The target is a stress-response A/B barrel domain-containing protein from Alphaproteobacteria, or possibly one domain of it.

Target sequence: MHRHTVLFNLKEDANETQVIERLRELAALPTVVAMVLEENIVPISDNSPYKWCLIGDFNDTDAREAYEKHETHVDIIRTTFLPNISGFIMSDINF

Starting nanobody, numbered sequentially along the chain: QVQLQESGGGLVQAGGSLRLSCAASGTISNIVYTGWYRQAPGKERELVAGIWSSGSTTYADSVKSRFTISRDNAKNTVYLQMNSLKPEDTAVYYCAALRDESGLRMYWGQGTQVTVSS

Structure prediction before any mutation:
Amino acid sequence: MHRHTVLFNLKEDANETQVIERLRELAALPTVVAMVLEENIVPISDNSPYKWCLIGDFNDTDAREAYEKHETHVDIIRTTFLPNISGFIMSDINF
Amino acid sequence: QVQLQESGGGLVQAGGSLRLSCAASGTISNIVYTGWYRQAPGKERELVAGIWSSGSTTYADSVKSRFTISRDNAKNTVYLQMNSLKPEDTAVYYCAALRDESGLRMYWGQGTQVTVSS
């Protein structure tokens, strides 16, 4: 099992509802086992600076790589994620 | 706890049509998306078409204008109308449903073979 985690913030002028709806479509990509896309419940601070959390689970690292290379993923990242975020970090673990 | 039953696959000549059906049963509350995927021998599984609970649809470029996805909520069934079939459409076609259960989880059918002869 491979878990891909992205913590991110949106720009002040982003349409949050539209961005989040478009990002939820990533869950339909062929190799996704499960996805969580939810707001962080901890108030923003130096120790918790990101409002949004996306967690994707995959059978293995090859499945996560296929997801990232998928044309729909590339399109969503280029047209929706990158233009609207103010920052992000990510981690990938096997378990 | 979602069971998906595909039907409607088979052998068809190029230029022909098939209609695939995906009937959902079990714990079907909170299904937010149903999609059709296909996998040809030696290739990766790809998204063909999907329909969201909002009614919004998406299609792979290779099938748009030829394939149409639709939903009958009364029957808990999603259809894929496949027109102008080509040999390159030959694959196992899988139905999958995305359920919102404290996270988005995908449930898969067993697949149905579609073979398009030239």
């Amino acid at each position: 099992m491979h878990r891909h985690t992205v913590l991110f913030n949106l720009k002040e002028d982003a349409n949050e509802t539209q961005v989040i709806e478009r990002l939820r479509e990533l869950a339909a990509l062929p190799t996704v086992v499960a996805m969580v896309l939810e707001e962080n419940i901890v108030p923003i601070s130096d120790n918790s600076p990101y409002k949004w959390c996306l967690i994707g689970d995959f059978n293995d690292t090859d499945a996560r790589e296929a997801y990232e290379k998928h044309e729909t993923h590339v399109d969503i990242i280029r047209t929706t994620f990158l233009p609207n975020i103010s920052g992000f970090i990510m981690s990938d673990i096997n378990f | 706890q979602v069971q998906l039953q595909e039907s409607g696959g088979g052998l068809v000549q190029a230029g022909g049509s098939l209609r695939l059906s995906c009937a959902a049963s079990g714990t079907i509350s909170n299904i937010v998306y149903t999609g059709w995927y296909r996998q040809a021998p030696g290739k990766e599984r790809e998204l063909v078409a999907g329909i969201w609970s909002s009614g919004s649809t998406t299609y792979a470029d290779s099938v748009k204008s030829r394939f149409t996805i639709s939903r009958d909520n009364a029957k808990n069934t999603v259809y894929l109308q496949m027109n102008s079939l080509k040999p390159e459409d030959t694959a196992v076609y899988y139905c999958a449903a995305l359920r919102d259960e404290s996270g988005l989880r995908m449930y898969w059918g067993q697949g149905t073979q579609v073979t398009v002869s030239s």

All structures and binding changes described here were predicted by a computational model, not measured.

## Design 1: CDR2 and CDR3

The nanobody changes Trp52Tyr, Gly103Val and Leu104Met greatly improved predicted binding. The starting design could not be placed reliably on the target, but this one could. In CDR2, Tyr52 lay against the target's helical Glu25. In CDR3, Val103 met the target's Val36, while Met104 reached its Arg24, Ala27 and Met35 and made a backbone-to-backbone hydrogen bond with Met35, as neighbouring strands do. No single change could be credited, but together they gave the best design so far.

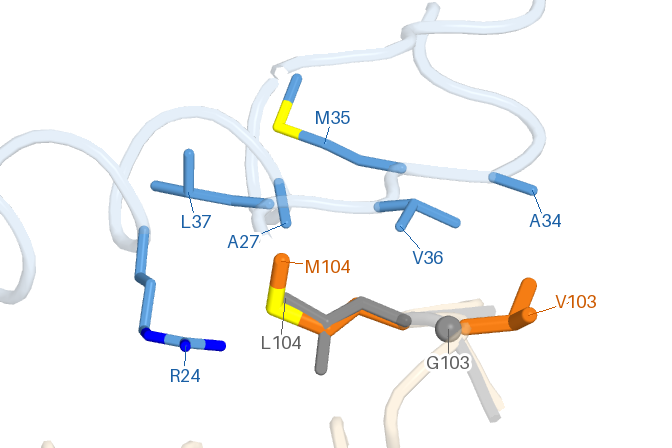
Leu104Met and Gly103Val near target Arg24, Ala27, Met35 and Val36, with old side chains gray, new ones orange and target residues blue. Here and below, any dashes link polar atoms that lie close in one sampled model; the text follows the consensus of the predictions, so the two can differ.

## Design 2: position 98

Leu98Arg, in CDR3, was predicted to weaken binding sharply. The leucine had rested against the target's Ala27 and Ala28, and with arginine the model found no convincing placement. These small nonpolar residues probably suit a hydrocarbon partner better than a long, charged one.

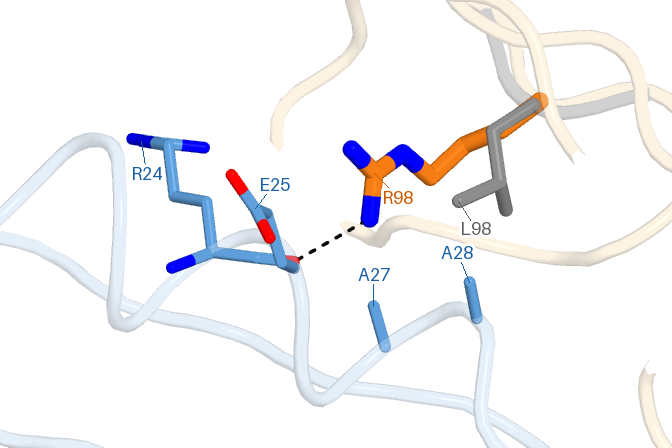
Leu98Arg beside target Arg24, Glu25, Ala27 and Ala28.

## Design 3: along CDR3

With Ser102Asn, Met104Arg and Met106Ile, predicted binding was greatly reduced. The binder's Ser102 had hydrogen-bonded to target Glu38, Met104 had spanned helix and strand, and Met106 had touched target Ala28. The complex was now uncertain. An arginine near the target's Arg24 might be repelled, though any of the changes could have been responsible.

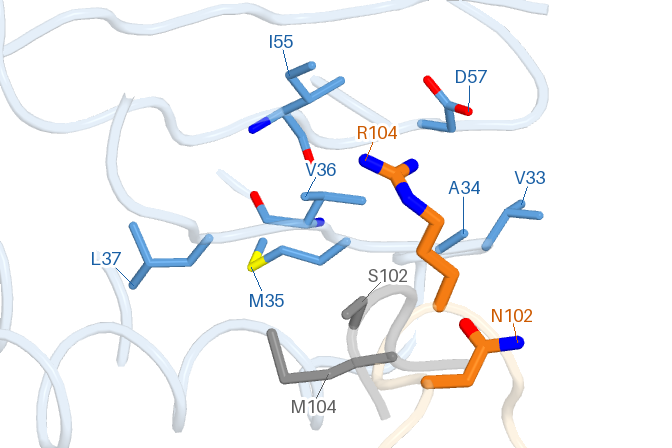
Met104Arg and Ser102Asn laid onto the earlier design's pose, near target Val33 to Leu37, Ile55 and Asp57.

## Design 4: positions 98, 102 and 104

Combining Leu98Phe, Ser102His and Met104Val also cut predicted binding steeply. No reliable interface emerged. Rings had replaced both the leucine beside target Ala27 and Ala28 and the serine bonded to target Glu38, while position 104 had been shortened. Crowding was plausible, but the effects could not be separated.

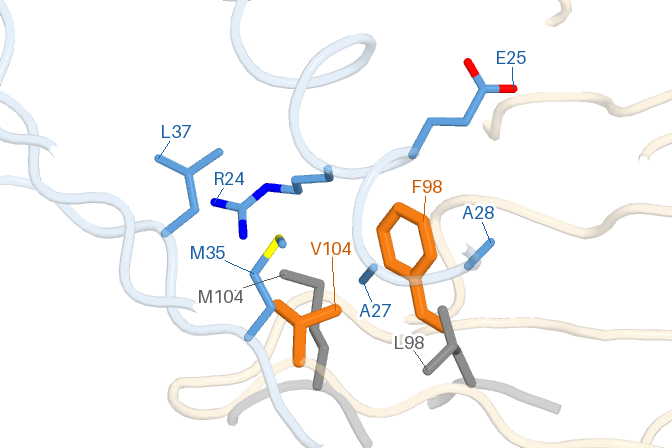
Met104Val and Leu98Phe near target Arg24, Ala27, Ala28 and Met35.

## Design 5: positions 52, 102 and 105

Tyr52Phe, Ser102Arg and Arg105Gly were together predicted to weaken binding greatly. They removed the hydroxyl from the ring beside target Glu25, replaced the serine bonded to target Glu38, and deleted the side chain lying against target Ala34. Although arginine can pair with glutamate, no dependable complex resulted. Glycine may also have made CDR3 too flexible.

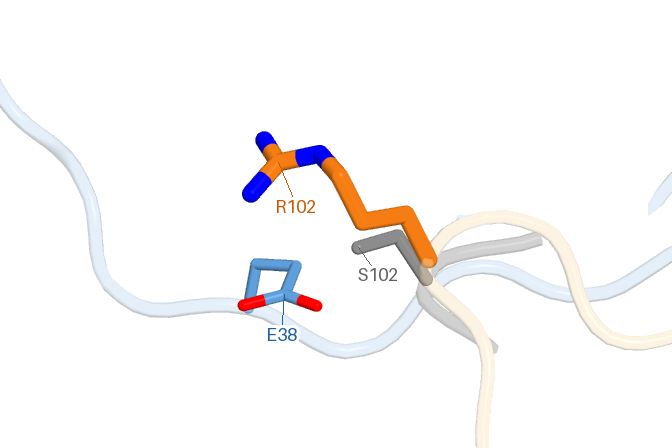
Ser102Arg beside target Glu38.

## Design 6: position 104

Met104Leu alone reduced predicted binding by a wide margin. Like methionine, leucine touched the target's Arg24, Ala27 and Met35 and kept the backbone bond to Met35, so the local contacts did not explain the drop. Nearby, the binder's Ser102 lost its hydrogen bond to target Glu38, suggesting that the branched side chain may have shifted the loop.

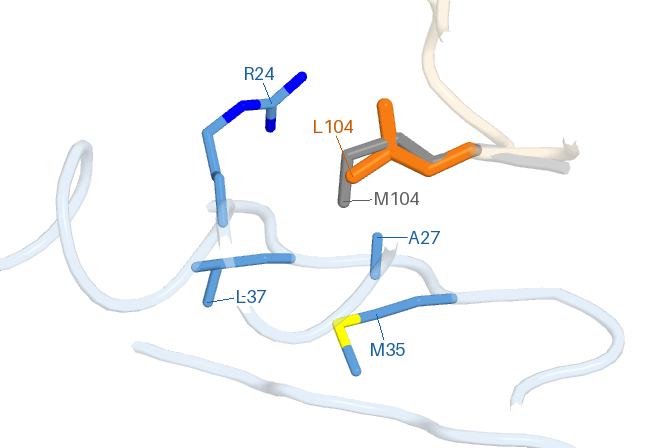
Met104Leu among target Arg24, Ala27, Met35 and Leu37.

## Design 7: charges in all three loops

Predicted binding fell heavily with Tyr33Asp, Tyr52Arg and Ser102Asp. The tyrosines, in CDR1 and CDR2, had covered target Ala28 and Glu25 respectively, and without them the nanobody had no clear position. Losing these broad rings may have mattered, as may putting a negative charge where Ser102 had bonded to the target's acidic Glu38.

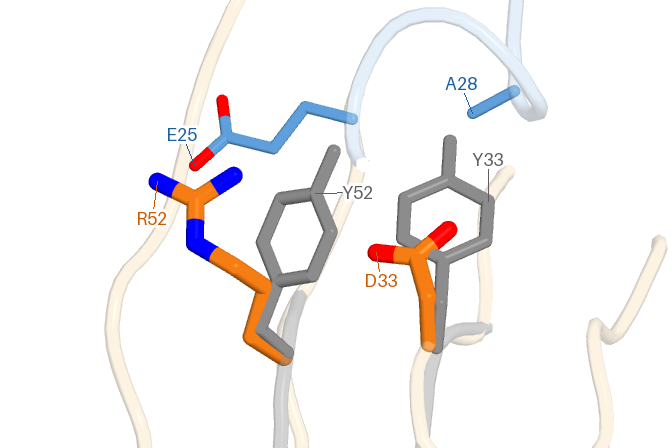
Tyr52Arg and Tyr33Asp laid onto the earlier design's pose, beside target Glu25 and Ala28.

## Design 8: positions 103, 104 and 106

Val103Gly, Met104Val and Met106Lys were predicted to strengthen binding. Lys106 kept methionine's contact with target Ala28 and added hydrogen bonds to the backbone of target Ala27, Leu29 and Val32. Its own backbone also bonded to that of target Val33. Lysine plausibly suits this spot because its positive tip can donate hydrogen bonds to carbonyl oxygens exposed where a helix ends.

Val104 retained its contact and backbone bond with target Met35 but no longer reached the helix, and Gly103 only grazed target Met35 and Val36. The binder's Tyr52 largely lost touch with target Glu25, as did Leu98 with target Ala28, while an unfavorable approach between binder Asp61 and target Glu71 disappeared. The changes were not tested separately here, and all were carried forward in the best design so far.

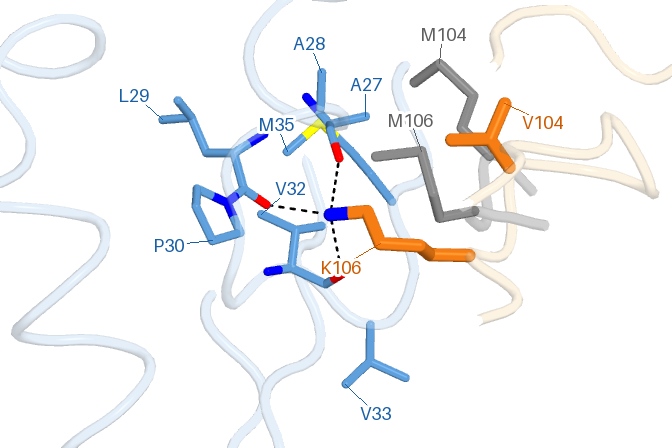
Met104Val and Met106Lys near target Ala27 to Pro30, Val32, Val33 and Met35.

## Design 9: position 103

Gly103Asp strongly reduced predicted binding. Glycine had made only glancing contact with target Met35 and Val36, yet aspartate left the model unable to settle on a complex. A charge beside these nonpolar residues may be costly, or the loop may need glycine's backbone freedom.

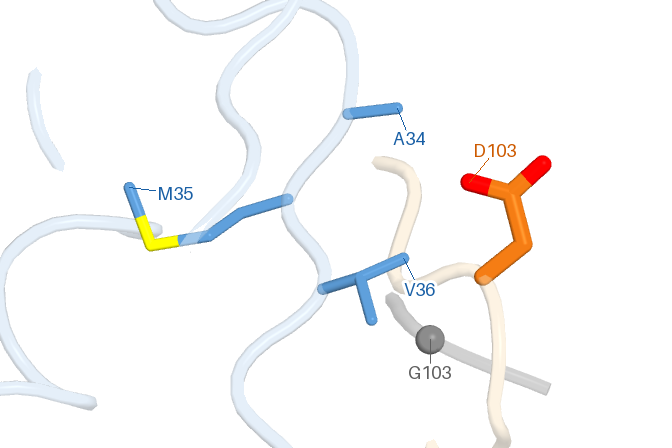
Gly103Asp beside target Ala34, Met35 and Val36.

## Design 10: three nonpolar replacements

Tyr33Phe, Leu98Val and Gly103Ile brought a large fall in predicted binding. The ring beside target Ala28 lost its hydroxyl, the side chain against target Ala27 was shortened, and bulk was added near target Val36. No trustworthy placement remained. Valine had been accommodated at 103 earlier, so bulk there was not clearly to blame.

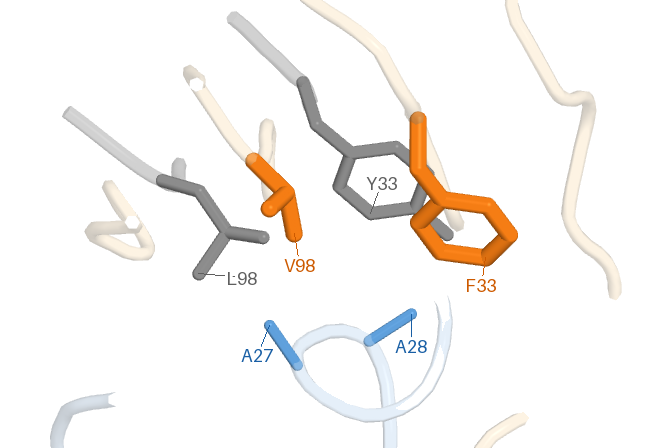
Leu98Val and Tyr33Phe beside target Ala27 and Ala28.

## Design 11: positions 33, 52 and 104

Tyr33His, Tyr52Trp and Val104Leu left predicted binding essentially unchanged. His33 preserved the contact with target Ala28, and Trp52 covered target Glu25 and Ala28. Leu104 extended to target Arg24 and Ala27 while keeping its contact and backbone bond with Met35. The binder's Asp100 also gained a salt bridge to target Arg24. These extra contacts brought no net gain, and the changes were not kept.

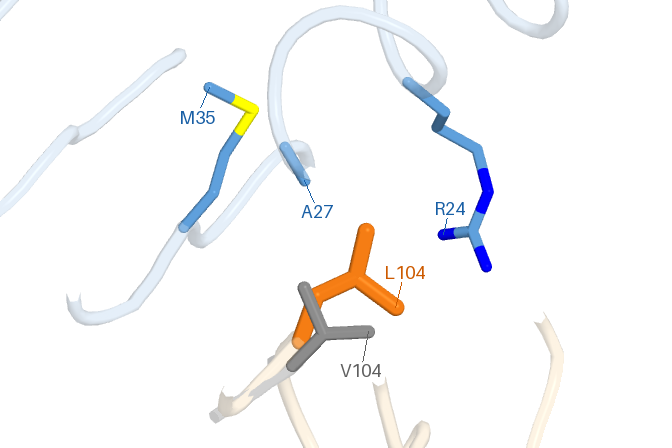
Val104Leu beside target Arg24, Ala27 and Met35.

## Design 12: the same three positions

With Tyr33Arg, Tyr52Trp and Val104Leu, predicted binding was reduced. Arg33 still touched target Ala28, but Trp52 met only Glu25. Leu104 reached target Arg24 and Ala27 and kept the backbone bond to Met35, without nestling against that residue. Only position 33 differed from the previous design, which suggests that a ring serves better there than a flexible, charged chain.

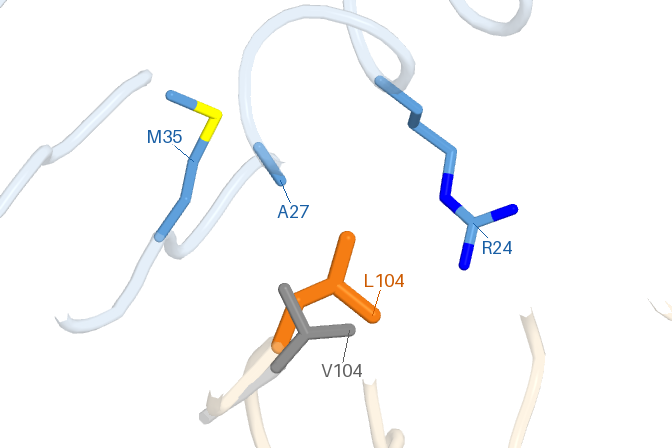
Val104Leu near target Arg24, Ala27 and Met35.

## Design 13: positions 33, 52 and 106

The set Tyr33Phe, Tyr52Arg and Lys106Phe was predicted to weaken binding severely. The model gave no credible arrangement. Phenylalanine's side chain cannot donate lysine's hydrogen bonds to the backbone of target Ala27, Leu29 and Val32, a likely cost, although the changes beside target Ala28 and Glu25 may have contributed.

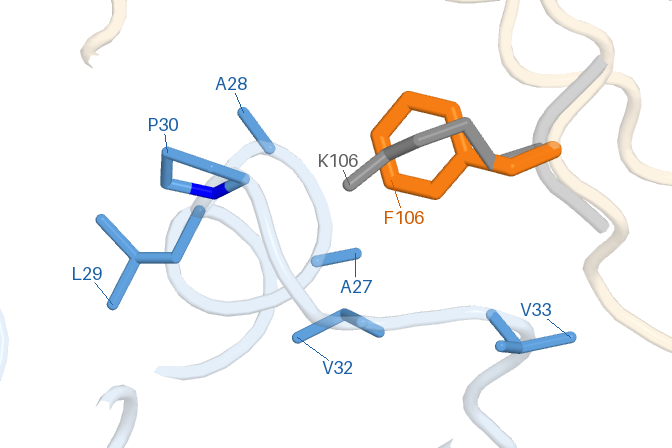
Lys106Phe laid onto the earlier design's pose, near target Ala27 to Pro30, Val32 and Val33.

## Design 14: position 52

Tyr52Trp on its own improved predicted binding. Tyrosine had only brushed target Glu25, whereas tryptophan lay against both Glu25 and Ala28, its larger ring system probably covering more of the helix. This became the best design so far. The same change had been present in designs 11 and 12, where its companions apparently masked the benefit.

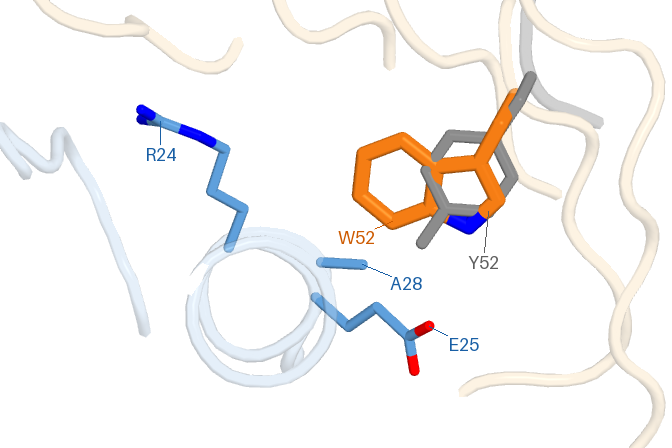
Tyr52Trp beside target Arg24, Glu25 and Ala28.

## Design 15: position 106

After Lys106Asn, predicted binding was greatly reduced. The nanobody could no longer be positioned with confidence. Asparagine can donate hydrogen bonds, but it is shorter and uncharged, so it probably could not replace lysine against the backbone of target Ala27, Leu29 and Val32. This isolated change supported a central role for Lys106.

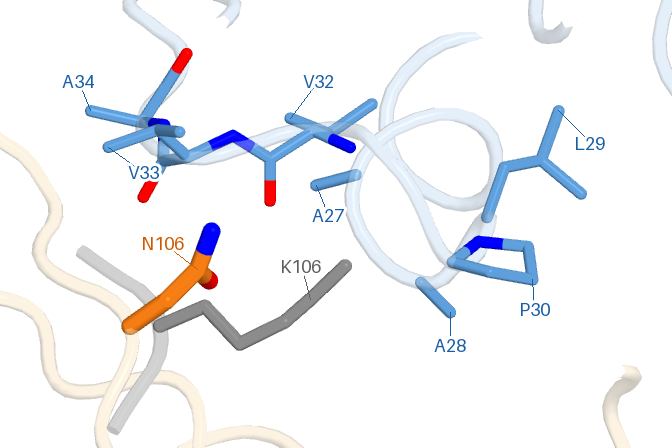
Lys106Asn laid onto the earlier design's pose, near target Ala27 to Pro30 and Val32 to Ala34.

## Design 16: aliphatic replacements

Tyr33Met, Trp52Val and Val104Leu lowered predicted binding drastically. The rings over target Glu25 and Ala28 were gone, the residue paired with target Met35 was larger, and no well-defined complex appeared. Leu104 had been compatible with an interface before, making the loss of the rings the likelier, though unproven, cause.

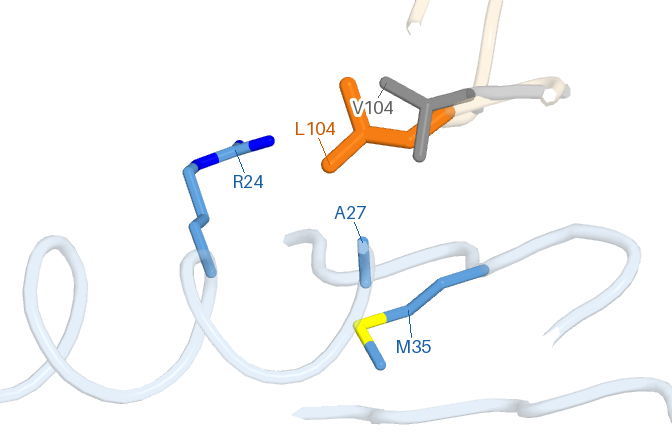
Val104Leu alongside target Arg24, Ala27 and Met35.

## Design 17: position 100

Asp100Glu, in CDR3, made no appreciable difference to predicted binding. Neither residue held a lasting contact with the target, so lengthening the acid did not recover the salt bridge to target Arg24 seen in design 11. Aspartate was retained.

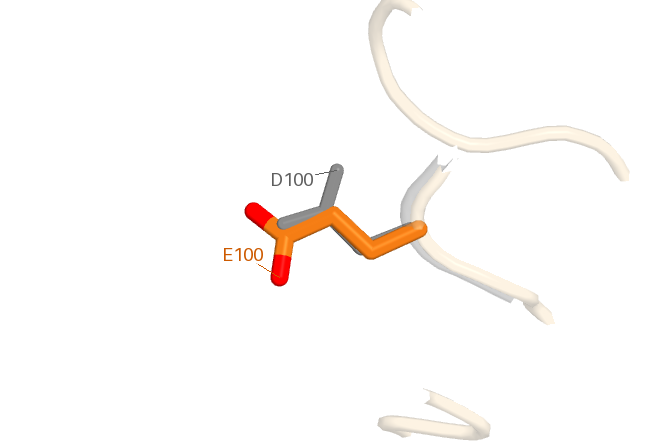
Asp100Glu, with no target residue close enough to be drawn.

## Design 18: position 30

Predicted binding stayed about the same with Asn30Gly, in CDR1. Neither asparagine nor glycine engaged the target consistently, which probably explains why removing the side chain mattered little. The change was not kept.

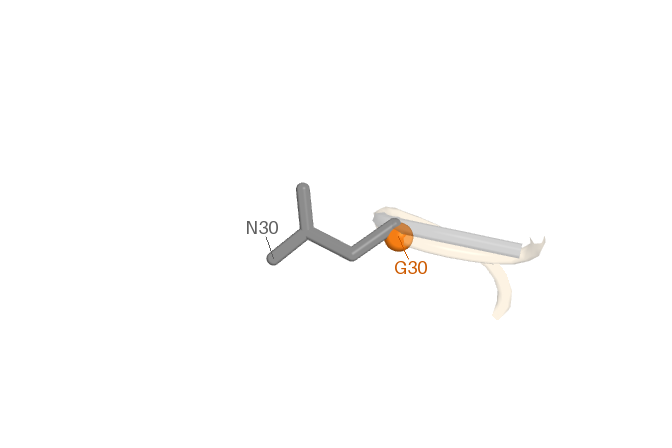
Asn30Gly, with no target residue near enough to be shown.

## What the predictions favor

Design 14 was the best overall, with a confidently modelled interface and far better predicted binding than the start. Because positions 52 and 103 had reverted, it differed from the starting nanobody only by Leu104Val and Met106Lys.

Final sequence: QVQLQESGGGLVQAGGSLRLSCAASGTISNIVYTGWYRQAPGKERELVAGIWSSGSTTYADSVKSRFTISRDNAKNTVYLQMNSLKPEDTAVYYCAALRDESGVRKYWGQGTQVTVSS

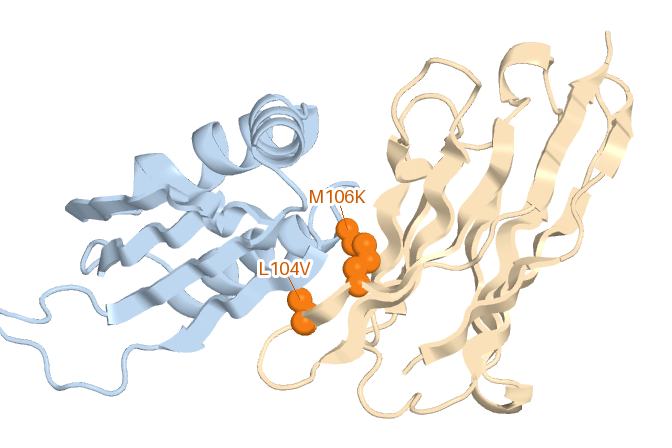
The final complex, with the target pale blue, the binder pale orange and side chains that differ from the start as orange spheres.

The predictions favor a binder that grips the target's helix around Glu25 to Ala28, the following loop, and the strand from Val33 to Met35. At binder position 106, they favor lysine, long and positive enough to bond with the target's backbone at the helix end. At 104, they favor a nonpolar residue, here valine, whose backbone pairs with target Met35.

Over the helix, they favor tryptophan at binder position 52, a ring such as tyrosine at 33, and leucine at 98 against target Ala27. The binder's framework Tyr37, never varied, completed the interface by hydrogen-bonding to the backbone of target Ala28 and resting against Pro30.

The predictions argue against arginine at binder positions 33 or 98, aspartate at 103, and a short, neutral replacement for Lys106. They also caution against enlarging a side chain just to add contacts, since leucine at 104 reached more of the target than valine without any evident gain in predicted binding.